Reading a Helical Surface: Antibody Edits Against a DUF732 Protein

The target is a DUF732 domain-containing protein from Kibdelosporangium phytohabitans, and the binder is an antibody Fv, one heavy and one light variable domain.

Target: MLGGGGIANASSQLEATISPATDVIQQDDGQLDPRIEKILNHNETVAAHVAYKAGEASACDFLKKKYGTLAKAACKKLYEAAAVLKDAPAKNQCLRGSSTSHEPYVKFQYVQCK

Starting design: VH: QVQLVQSGAEVKKPGSSVKVSCKASGYDLTDDFFHWVRQAPGQGLEWMGWIYFELGYTQYNEKFKGRVTITADKSTSTAYMELSSLRSEDTAVYYCARRRGEEIYWGQGTTVTVSS VL: DIQMTQSPSSLSASVGDRVTITCKASQNIDDYLAWYQQKPGKAPKSLISSASNLQSGVPSRFSGSGSGTDFTLTISSLQPEDFATYFCQQYYTSPRTFGQGTKVEIK

Computed backbone of the complex, before any changes:
Amino acid sequence: MLGGGGIANASSQLEATISPATDVIQQDDGQLDPRIEKILNHNETVAAHVAYKAGEASACDFLKKKYGTLAKAACKKLYEAAAVLKDAPAKNQCLRGSSTSHEPYVKFQYVQCK
Amino acid sequence: QVQLVQSGAEVKKPGSSVKVSCKASGYDLTDDFFHWVRQAPGQGLEWMGWIYFELGYTQYNEKFKGRVTITADKSTSTAYMELSSLRSEDTAVYYCARRRGEEIYWGQGTTVTVSS
Amino acid sequence: DIQMTQSPSSLSASVGDRVTITCKASQNIDDYLAWYQQKPGKAPKSLISSASNLQSGVPSRFSGSGSGTDFTLTISSLQPEDFATYFCQQYYTSPRTFGQGTKVEIK
């Protein structure tokens, strides 16, 4: 129970399947597909930190909800990839998730908020 | 070394409120979650919610529908659980539990009896 | 809410016996399952997290297994100090929920 917290899979989790496929075909005008990179705002980044500290299940649920197809890997791998969240973000830091070519196909880092 | 000391037993009337305290020894609570769990006589355990002590974020069991409030006081290293609109079925032992990473420490429990 | 069903509700065993307690979740919870030991008048004690990860200081005679919906706690050689009620608990989704407990009595 207390070994991990938060919501890993709740019935209230919305299906955000309206969006099209995540391939680069949607970027034929040269724009990067936003599903290749996403930066959370600061408040969302603090929430990500708290979810990470609450445990693997909580972190996984949060990351899958916020990053969608970027966060498609198994929960244990996502949790390992999100280790930056062990530390609280500084006031001007925001969480960037970006596509990689190797498992878990996403990396997470703090960047300066816009 | 970590110890959690909870406030003493309480006898309450239906419709009133109770606020149970959980004081942590030591002073570094930056990564700690405080959970509240209750156990009615002869019954199993029921999770009520948690607070992330440093930032005050909480999550509650919807069964209690806003009757439960979990707070933290950094100046006294104390977490609180307040349960309002008490009913006889709220008679239970209330435990706080402190989680830091994989470590879990439990308070001794606080008996709350709700009777007319 | 995810219901956690333990069996048996109680059992009696002799010192040295192998004891097995089962826990069934009403839906998939992956391996987000913990086991607790509780003695009369005491707070619960964490034994196992993530279905099979033994907590620090817990004797190696305790082990856990399972994933999905079916989980097992095993005590390989029951000792007198293992008199207790054992609870499983899921932390896959909110609210966290517990099994109703299995009381182990030594004969």
């Amino acid at each position: 129970m207390l070994g991990g917290g938060g919501i890993a899979n709740a019935s209230s989790q919305l299906e955000a399947t309206i969006s099209p496929a995540t391939d680069v075909i949607q970027q034929d005008d040269g724009q990067l597909d936003p599903r290749i990179e996403k930066i959370l705002n600061h408040n969302e980044t603090v929430a990500a930190h708290v979810a990470y500290k609450a445990g693997e299940a909580s972190a996984c649920d949060f990351l899958k909800k916020k990053y969608g197809t970027l966060a498609k890997a198994a929960c244990k791998k996502l949790y390992e990839a999100a280790a930056v969240l062990k530390d609280a973000p500084a006031k001007n830091q925001c969480l960037r998730g970006s596509s990689t070519s190797h498992e878990p196909y996403v990396k997470f880092q703090y960047v300066q908020c816009k | 070394q970590v110890q959690l000391v909870q406030s003493g037993a309480e006898v309450k009337k239906p419709g009133s409120s109770v606020k149970v305290s959980c004081k942590a020894s030591g002073y570094d609570l930056t990564d700690d979650f405080f959970h509240w769990v209750r156990q009615a006589p002869g019954q199993g355990l029921e999770w009520m919610g948690w607070i992330y002590f440093e930032l005050g974020y909480t999550q509650y069991n919807e069964k209690f529908k806003g009757r439960v409030t979990i707070t933290a006081d950094k100046s006294t290293s104390t977490a609180y659980m307040e349960l309002s609109s008490l009913r006889s079925e709220d008679t239970a032992v209330y435990y706080c539990a402190r989680r830091r990473g994989e470590e879990i420490y439990w308070g001794q429990g606080t008996t709350v009896t709700v009777s007319s | 809410d995810i219901q956690m069903t333990q069996s048996p509700s109680s059992l009696s065993a002799s010192v040295g016996d192998r004891v097995t307690i089962t826990c069934k979740a009403s839906q998939n919870i992956d391996d987000y399952l913990a086991w607790y030991q509780q003695k009369p008048g005491k707070a619960p004690k964490s034994l196992i997290s993530s279905a099979s990860n033994l907590q620090s200081g817990v004797p190696s005679r305790f082990s856990g297994s399972g994933s999905g919906t079916d989980f097992t706690l095993t005590i390989s050689s029951l000792q007198p100090e293992d008199f207790a009620t054992y609870f499983c608990q899921q932390y896959y989704t909110s609210p966290r929920t517990f099994g109703q407990g299995t009381k182990v009595e030594i004969k």

Residues are numbered sequentially along each chain. All the structures and binding outcomes below are computed predictions, not laboratory measurements.

The starting design sits on a helical part of the target. On the heavy chain, Phe33, Trp50, Tyr52 and Tyr57 gather around the target's Val46, Val50, Lys53 and Ala54, while Asp31 forms a salt bridge with Lys53. Heavy Arg99 hydrogen-bonds to the backbone of Ala54. On the light chain, Tyr32 hydrogen-bonds to the target's Glu56 and rests against Ala57. Other binder residues reach the target's first few residues, Met1 to Gly5. Each round edits the best design so far and is judged against it.

Round 1. The edit is phenylalanine in place of heavy Tyr52, in the second heavy-chain loop. It scores below the starting design, which stays the best so far. Tyr52 lies against the target's Val50 and Lys53, and with phenylalanine the model no longer gives a pose it can trust. Phenylalanine keeps the aromatic ring and loses only the hydroxyl, so that polar group may matter here, although the modelled contacts show no hydrogen bond that would explain why.

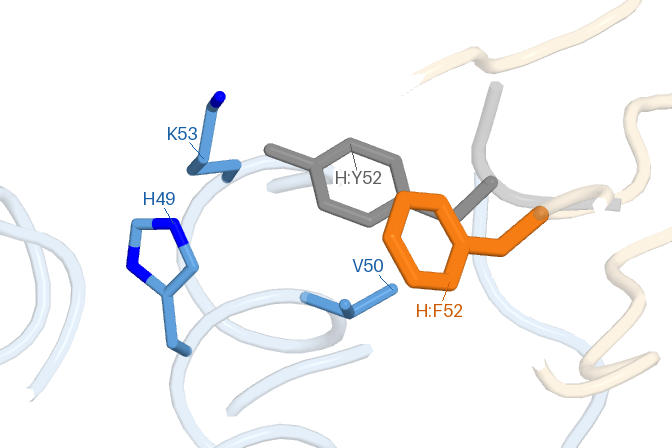
Close-up of phenylalanine replacing heavy Tyr52, old side chain gray, new one orange, with target residues His49, Val50 and Lys53 in blue. Here and below, any dashes link polar atoms that lie close in one sampled model; only those that persist from model to model count as bonds in the text.

Round 2. Here tyrosine goes in place of light Ser94, in the third light-chain loop. The score is about level with the best design so far, so the edit is not kept. Ser94 has no steady contact with the target, whereas the new tyrosine hydrogen-bonds to the target's Ser58. The whole pose also shifts, and one plausible reading is that the shift costs about as much as the new bond brings.

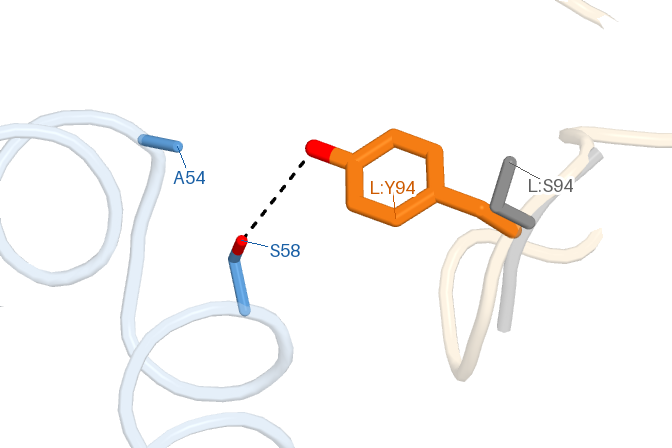
Close-up of tyrosine replacing light Ser94, with the old binder laid onto the new pose and target residues Ala54 and Ser58 drawn.

Round 3. Heavy Tyr52 is edited again, this time to glutamate. Predicted affinity falls, and the starting design remains the one to beat. The tyrosine's contacts with the target's Val50 and Lys53 give way to a pose too uncertain to read. Glutamate could in principle attract the positive Lys53, but it has no aromatic ring and would put a charge near the greasy Val50, which may outweigh that attraction.

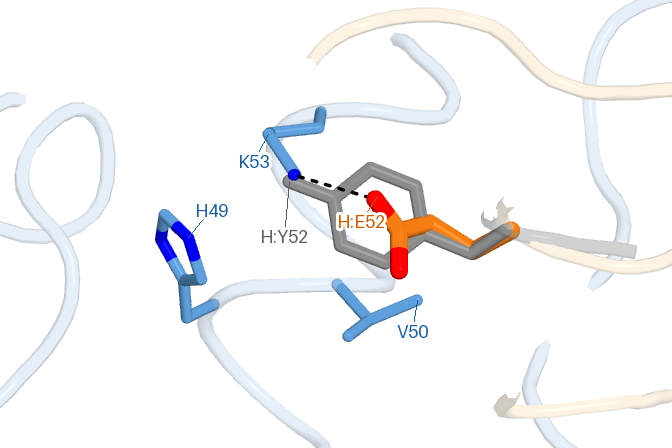
Close-up of glutamate replacing heavy Tyr52, with target residues His49, Val50 and Lys53 drawn.

Round 4. Asparagine takes the place of heavy Leu55, also in the second heavy-chain loop. This scores far above the starting design and becomes the new best design so far. The direct contacts hardly account for it: Leu55 only grazes the target's Val46, His49 and Val50, and Asn55 only grazes Val46 and Val50. The larger changes are elsewhere. The pose shifts, light Tyr91 comes to rest on the target's Ala57, and light Thr93 hydrogen-bonds to the target's Asp61. These new contacts may supply much of the gain.

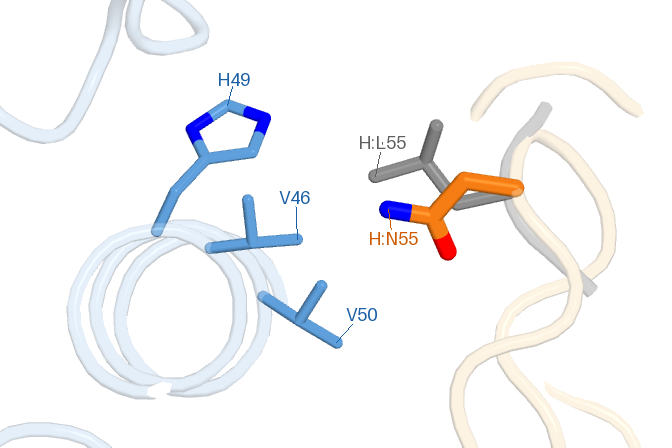
Close-up of asparagine replacing heavy Leu55, with target residues Val46, His49 and Val50 drawn.

Round 5. Phenylalanine in place of heavy Tyr52 returns, now alongside Asn55. It scores far below the best design so far, which is kept. Tyr52 still lies on the target's Val50 and Lys53 in the new pose, and the phenylalanine version again lacks a dependable one. The same small change has now been unfavorable in two backgrounds, which strengthens the suspicion that the hydroxyl matters, though its exact role stays unclear.

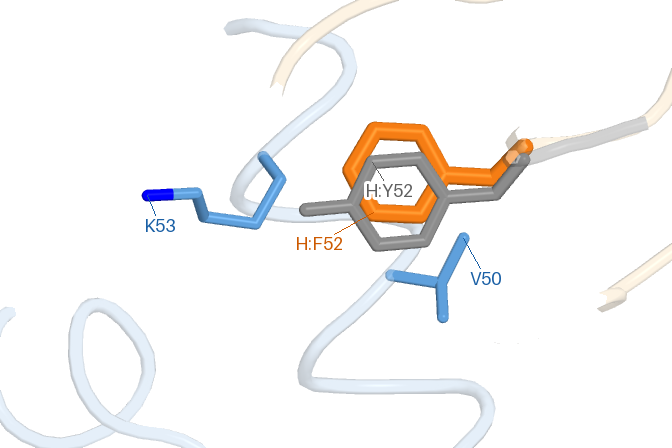
Close-up of phenylalanine replacing heavy Tyr52, laid onto the earlier design's pose, with target residues Val50 and Lys53 drawn.

Round 6. The light chain's first loop is next, with isoleucine in place of Tyr32. Predicted affinity falls sharply, and the Asn55 design carries on unchanged. Tyr32 does two jobs: it hydrogen-bonds to the target's Glu56 and covers Glu56 and Ala57. Isoleucine is greasy but has no side-chain group that can hydrogen-bond, so the loss of that bond is a likely cause. The model offers no reliable pose to confirm it.

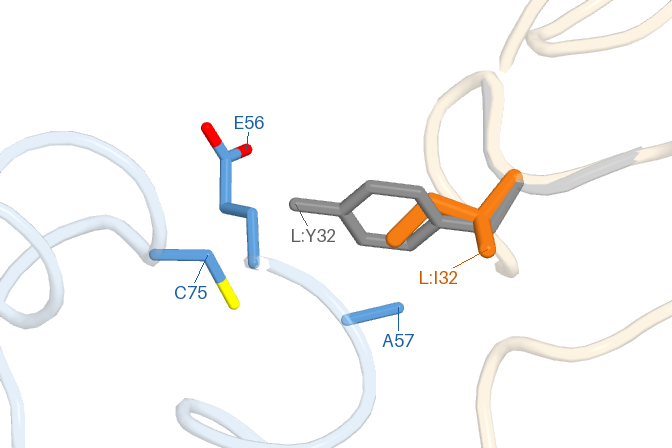
Close-up of isoleucine replacing light Tyr32, laid onto the earlier design's pose, with target residues Glu56, Ala57 and Cys75 drawn.

Round 7. Two heavy-chain edits come together: leucine in place of Tyr57, in the second loop, and glutamine in place of Arg99, in the third. The pair scores far below the best design so far and is dropped. Tyr57 lies across the target's Val46, Ala47 and Val50, while Arg99 makes only a light touch on Ala54. Losing the aromatic ring at position 57 may hurt, but the two edits were not separated, so neither can be blamed on this evidence.

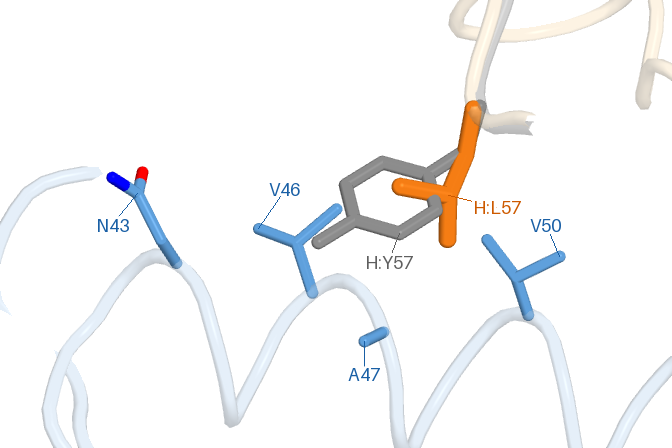
Close-up of leucine replacing heavy Tyr57, laid onto the earlier design's pose, with target residues Asn43, Val46, Ala47 and Val50 drawn.

Round 8. Another heavy-chain pair follows: glycine in place of Asp31, in the first loop, and glutamate in place of Arg99. The result scores far below the best design so far, which stays in place. Asp31 forms a salt bridge with the target's Lys53, and glycine has no side chain with which to make one. That is a natural suspect, yet the other edit swaps a positive charge for a negative one, so the blame remains shared.

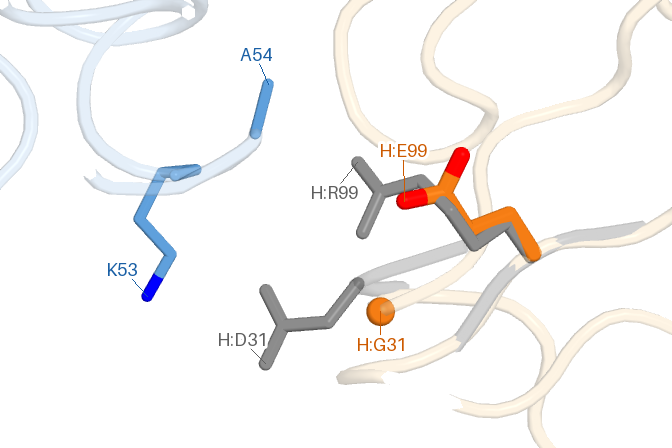
Close-up of glutamate replacing heavy Arg99 and glycine replacing heavy Asp31, laid onto the earlier design's pose, with target residues Lys53 and Ala54 drawn.

Round 9. Tryptophan now stands in place of heavy Tyr57, on its own. It too lands far below the best design so far, and tyrosine is retained. The original side chain contacts the target's Val46, Ala47 and Val50; for tryptophan, no pose is clear enough to compare. Since tryptophan is also aromatic but bulkier, an aromatic ring alone does not seem to be enough, and size may be part of the problem.

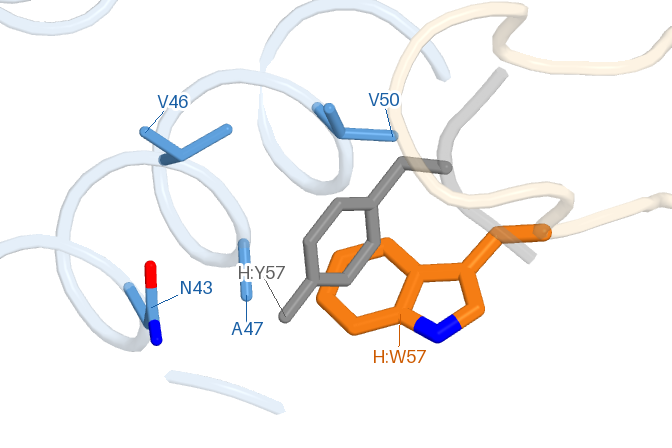
Close-up of tryptophan replacing heavy Tyr57, with target residues Asn43, Val46, Ala47 and Val50 drawn.

Round 10. This round pairs glutamine in place of heavy Phe33, in the first loop, with asparagine in place of heavy Arg99. Predicted affinity drops a long way, and neither edit is carried forward. Phe33 nestles against the target's Val50, Lys53 and Ala54, a mostly greasy patch that a polar glutamine would be expected to suit less well. Arg99 only skims Ala54, but because it changes at the same time, its share in the loss cannot be ruled out.

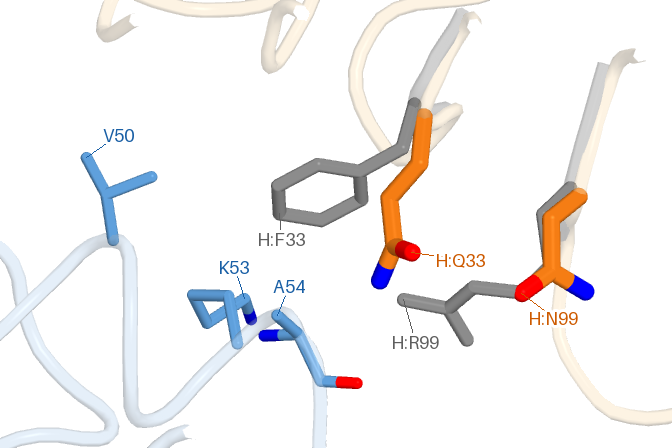
Close-up of glutamine replacing heavy Phe33 and asparagine replacing heavy Arg99, laid onto the earlier design's pose, with target residues Val50, Lys53 and Ala54 drawn.

Round 11. Methionine is placed at light position 32, replacing the tyrosine. It scores far below the best design so far, which again survives. Methionine is long and flexible enough to cover some surface, but it has no hydroxyl to take over the hydrogen bond to the target's Glu56, which may be why it fares no better than isoleucine. Once more, the modelled pose is too doubtful to show what replaces the lost contacts.

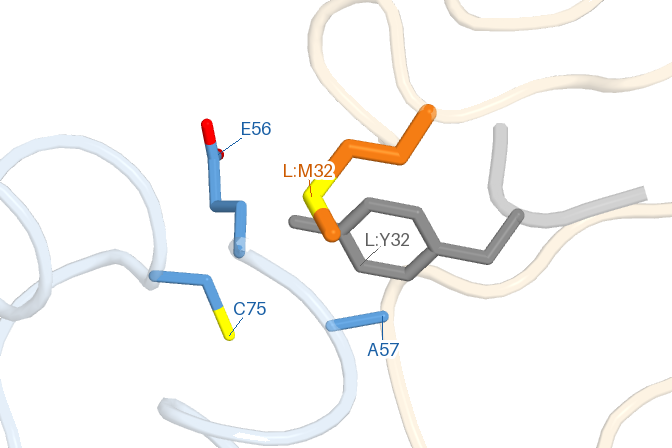
Close-up of methionine replacing light Tyr32, with target residues Glu56, Ala57 and Cys75 drawn.

Round 12. Both chains change at once, with valine in place of heavy Tyr52 and tryptophan in place of light Tyr32. The combination scores far below the best design so far and is set aside. Valine is much smaller than the tyrosine that covers the target's Val50 and Lys53, and tryptophan lacks the hydroxyl of the tyrosine that bonds to Glu56. Either change could do the damage, and this pairing cannot say how much each contributes.

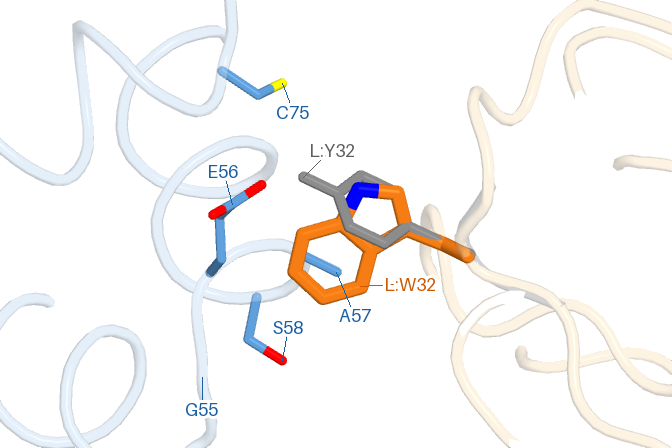
Close-up of tryptophan replacing light Tyr32, laid onto the earlier design's pose, with target residues Gly55, Glu56, Ala57, Ser58 and Cys75 drawn.

Round 13. Valine goes in place of heavy Asn55. The score falls far below the best design so far, so asparagine stays. Asn55 only brushes the target's Val46 and Val50, so lost contact is a thin explanation. Still, leucine also scored well below asparagine at this position, which fits the idea that a greasy side chain is unwelcome here even with valines nearby.

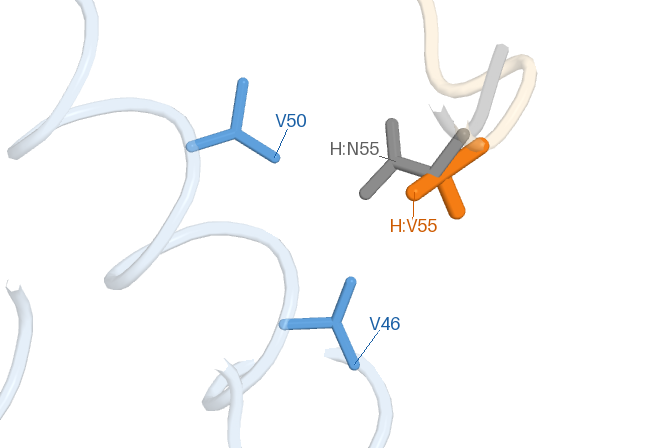
Close-up of valine replacing heavy Asn55, laid onto the earlier design's pose, with target residues Val46 and Val50 drawn.

Round 14. Aspartate is tried in place of heavy Tyr57. Predicted affinity falls steeply, and the best design so far does not change. Tyr57 sits on the target's Val46, Ala47 and Val50, all greasy. Aspartate is small and charged, so it probably gives up that surface and gains little in return, though no trustworthy pose shows this directly.

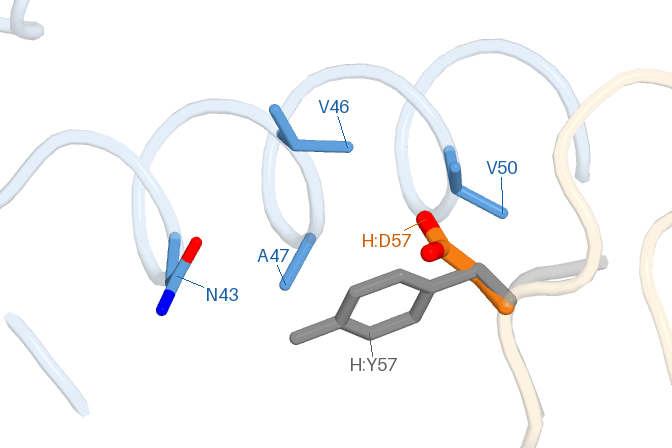
Close-up of aspartate replacing heavy Tyr57, laid onto the earlier design's pose, with target residues Asn43, Val46, Ala47 and Val50 drawn.

Round 15. Two edits fall in the third light-chain loop: alanine in place of Tyr92 and threonine in place of Ser94. Together they score above the best design so far and replace it. Their own contacts hardly move, since position 92 still grazes the target's Ala57 and Asp61 and position 94 still grazes Asp61. What does change is the pose, with heavy Trp50 moving from the target's Val50 to Ala54. Trimming a large side chain may let the interface settle differently, but the contacts do not prove it, and the two edits were never tested apart.

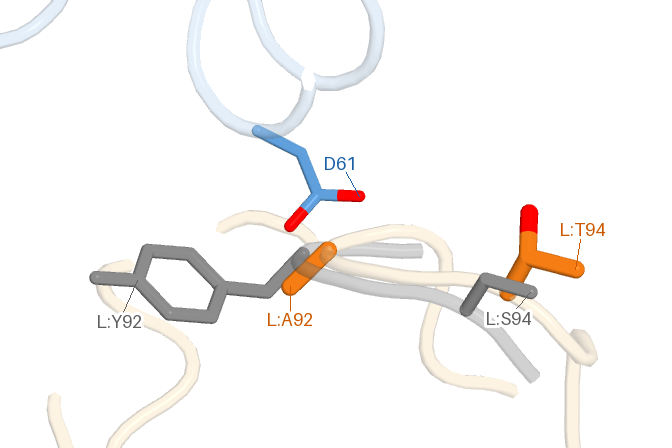
Close-up of alanine replacing light Tyr92 and threonine replacing light Ser94, with target residue Asp61 drawn.

The best design overall is therefore the one from round 15, carrying heavy Asn55, light Ala92 and light Thr94. It scores far above the starting design, and its modelled interface earns moderate confidence.

Final design: VH: QVQLVQSGAEVKKPGSSVKVSCKASGYDLTDDFFHWVRQAPGQGLEWMGWIYFENGYTQYNEKFKGRVTITADKSTSTAYMELSSLRSEDTAVYYCARRRGEEIYWGQGTTVTVSS VL: DIQMTQSPSSLSASVGDRVTITCKASQNIDDYLAWYQQKPGKAPKSLISSASNLQSGVPSRFSGSGSGTDFTLTISSLQPEDFATYFCQQYATTPRTFGQGTKVEIK

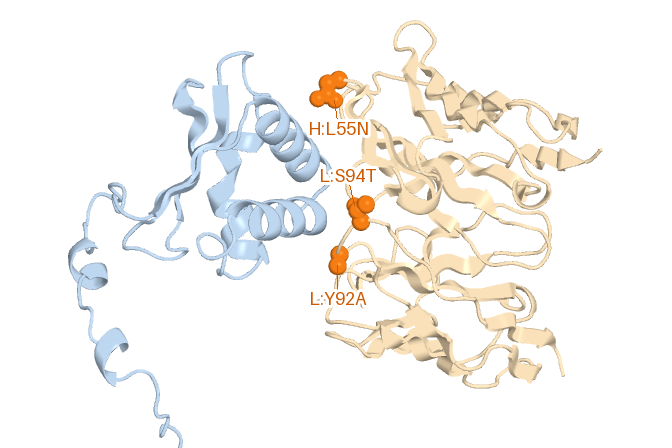
The whole final complex, target pale blue and binder pale orange, with the side chains that differ from the start shown as orange spheres.

What does this target want from a binder? The predictions favor a heavy chain that covers the greasy helical patch around the target's Val50 and Ala54. Tyrosine is the best choice tried at heavy positions 52 and 57: phenylalanine and glutamate lose at 52, and tryptophan and aspartate lose at 57. Valine at 52 and leucine at 57 also fail, though only alongside other edits. Heavy Phe33 and Asp31 look worth keeping, one for its greasy contacts and the other for its salt bridge with the target's Lys53, but both were changed only together with Arg99, so that advice is tentative. At heavy position 55, polar asparagine is preferred over leucine and valine.

On the light chain, the predictions favor tyrosine at position 32, where it hydrogen-bonds to the target's Glu56 and covers Ala57 and Cys75. Isoleucine and methionine both lose there. In the final model, light Thr93 hydrogen-bonds to the target's Asp61 and Lys65, and light Arg96 to Ser58. Neither was edited, so they are sensible to preserve but untested. Alanine at 92 with threonine at 94 is favored as a pair. The choices to avoid are greasy side chains at heavy 55, replacements for light Tyr32 that cannot keep its hydrogen bond, and any swap of heavy Tyr52 or Tyr57 made on the assumption that a similar side chain will do.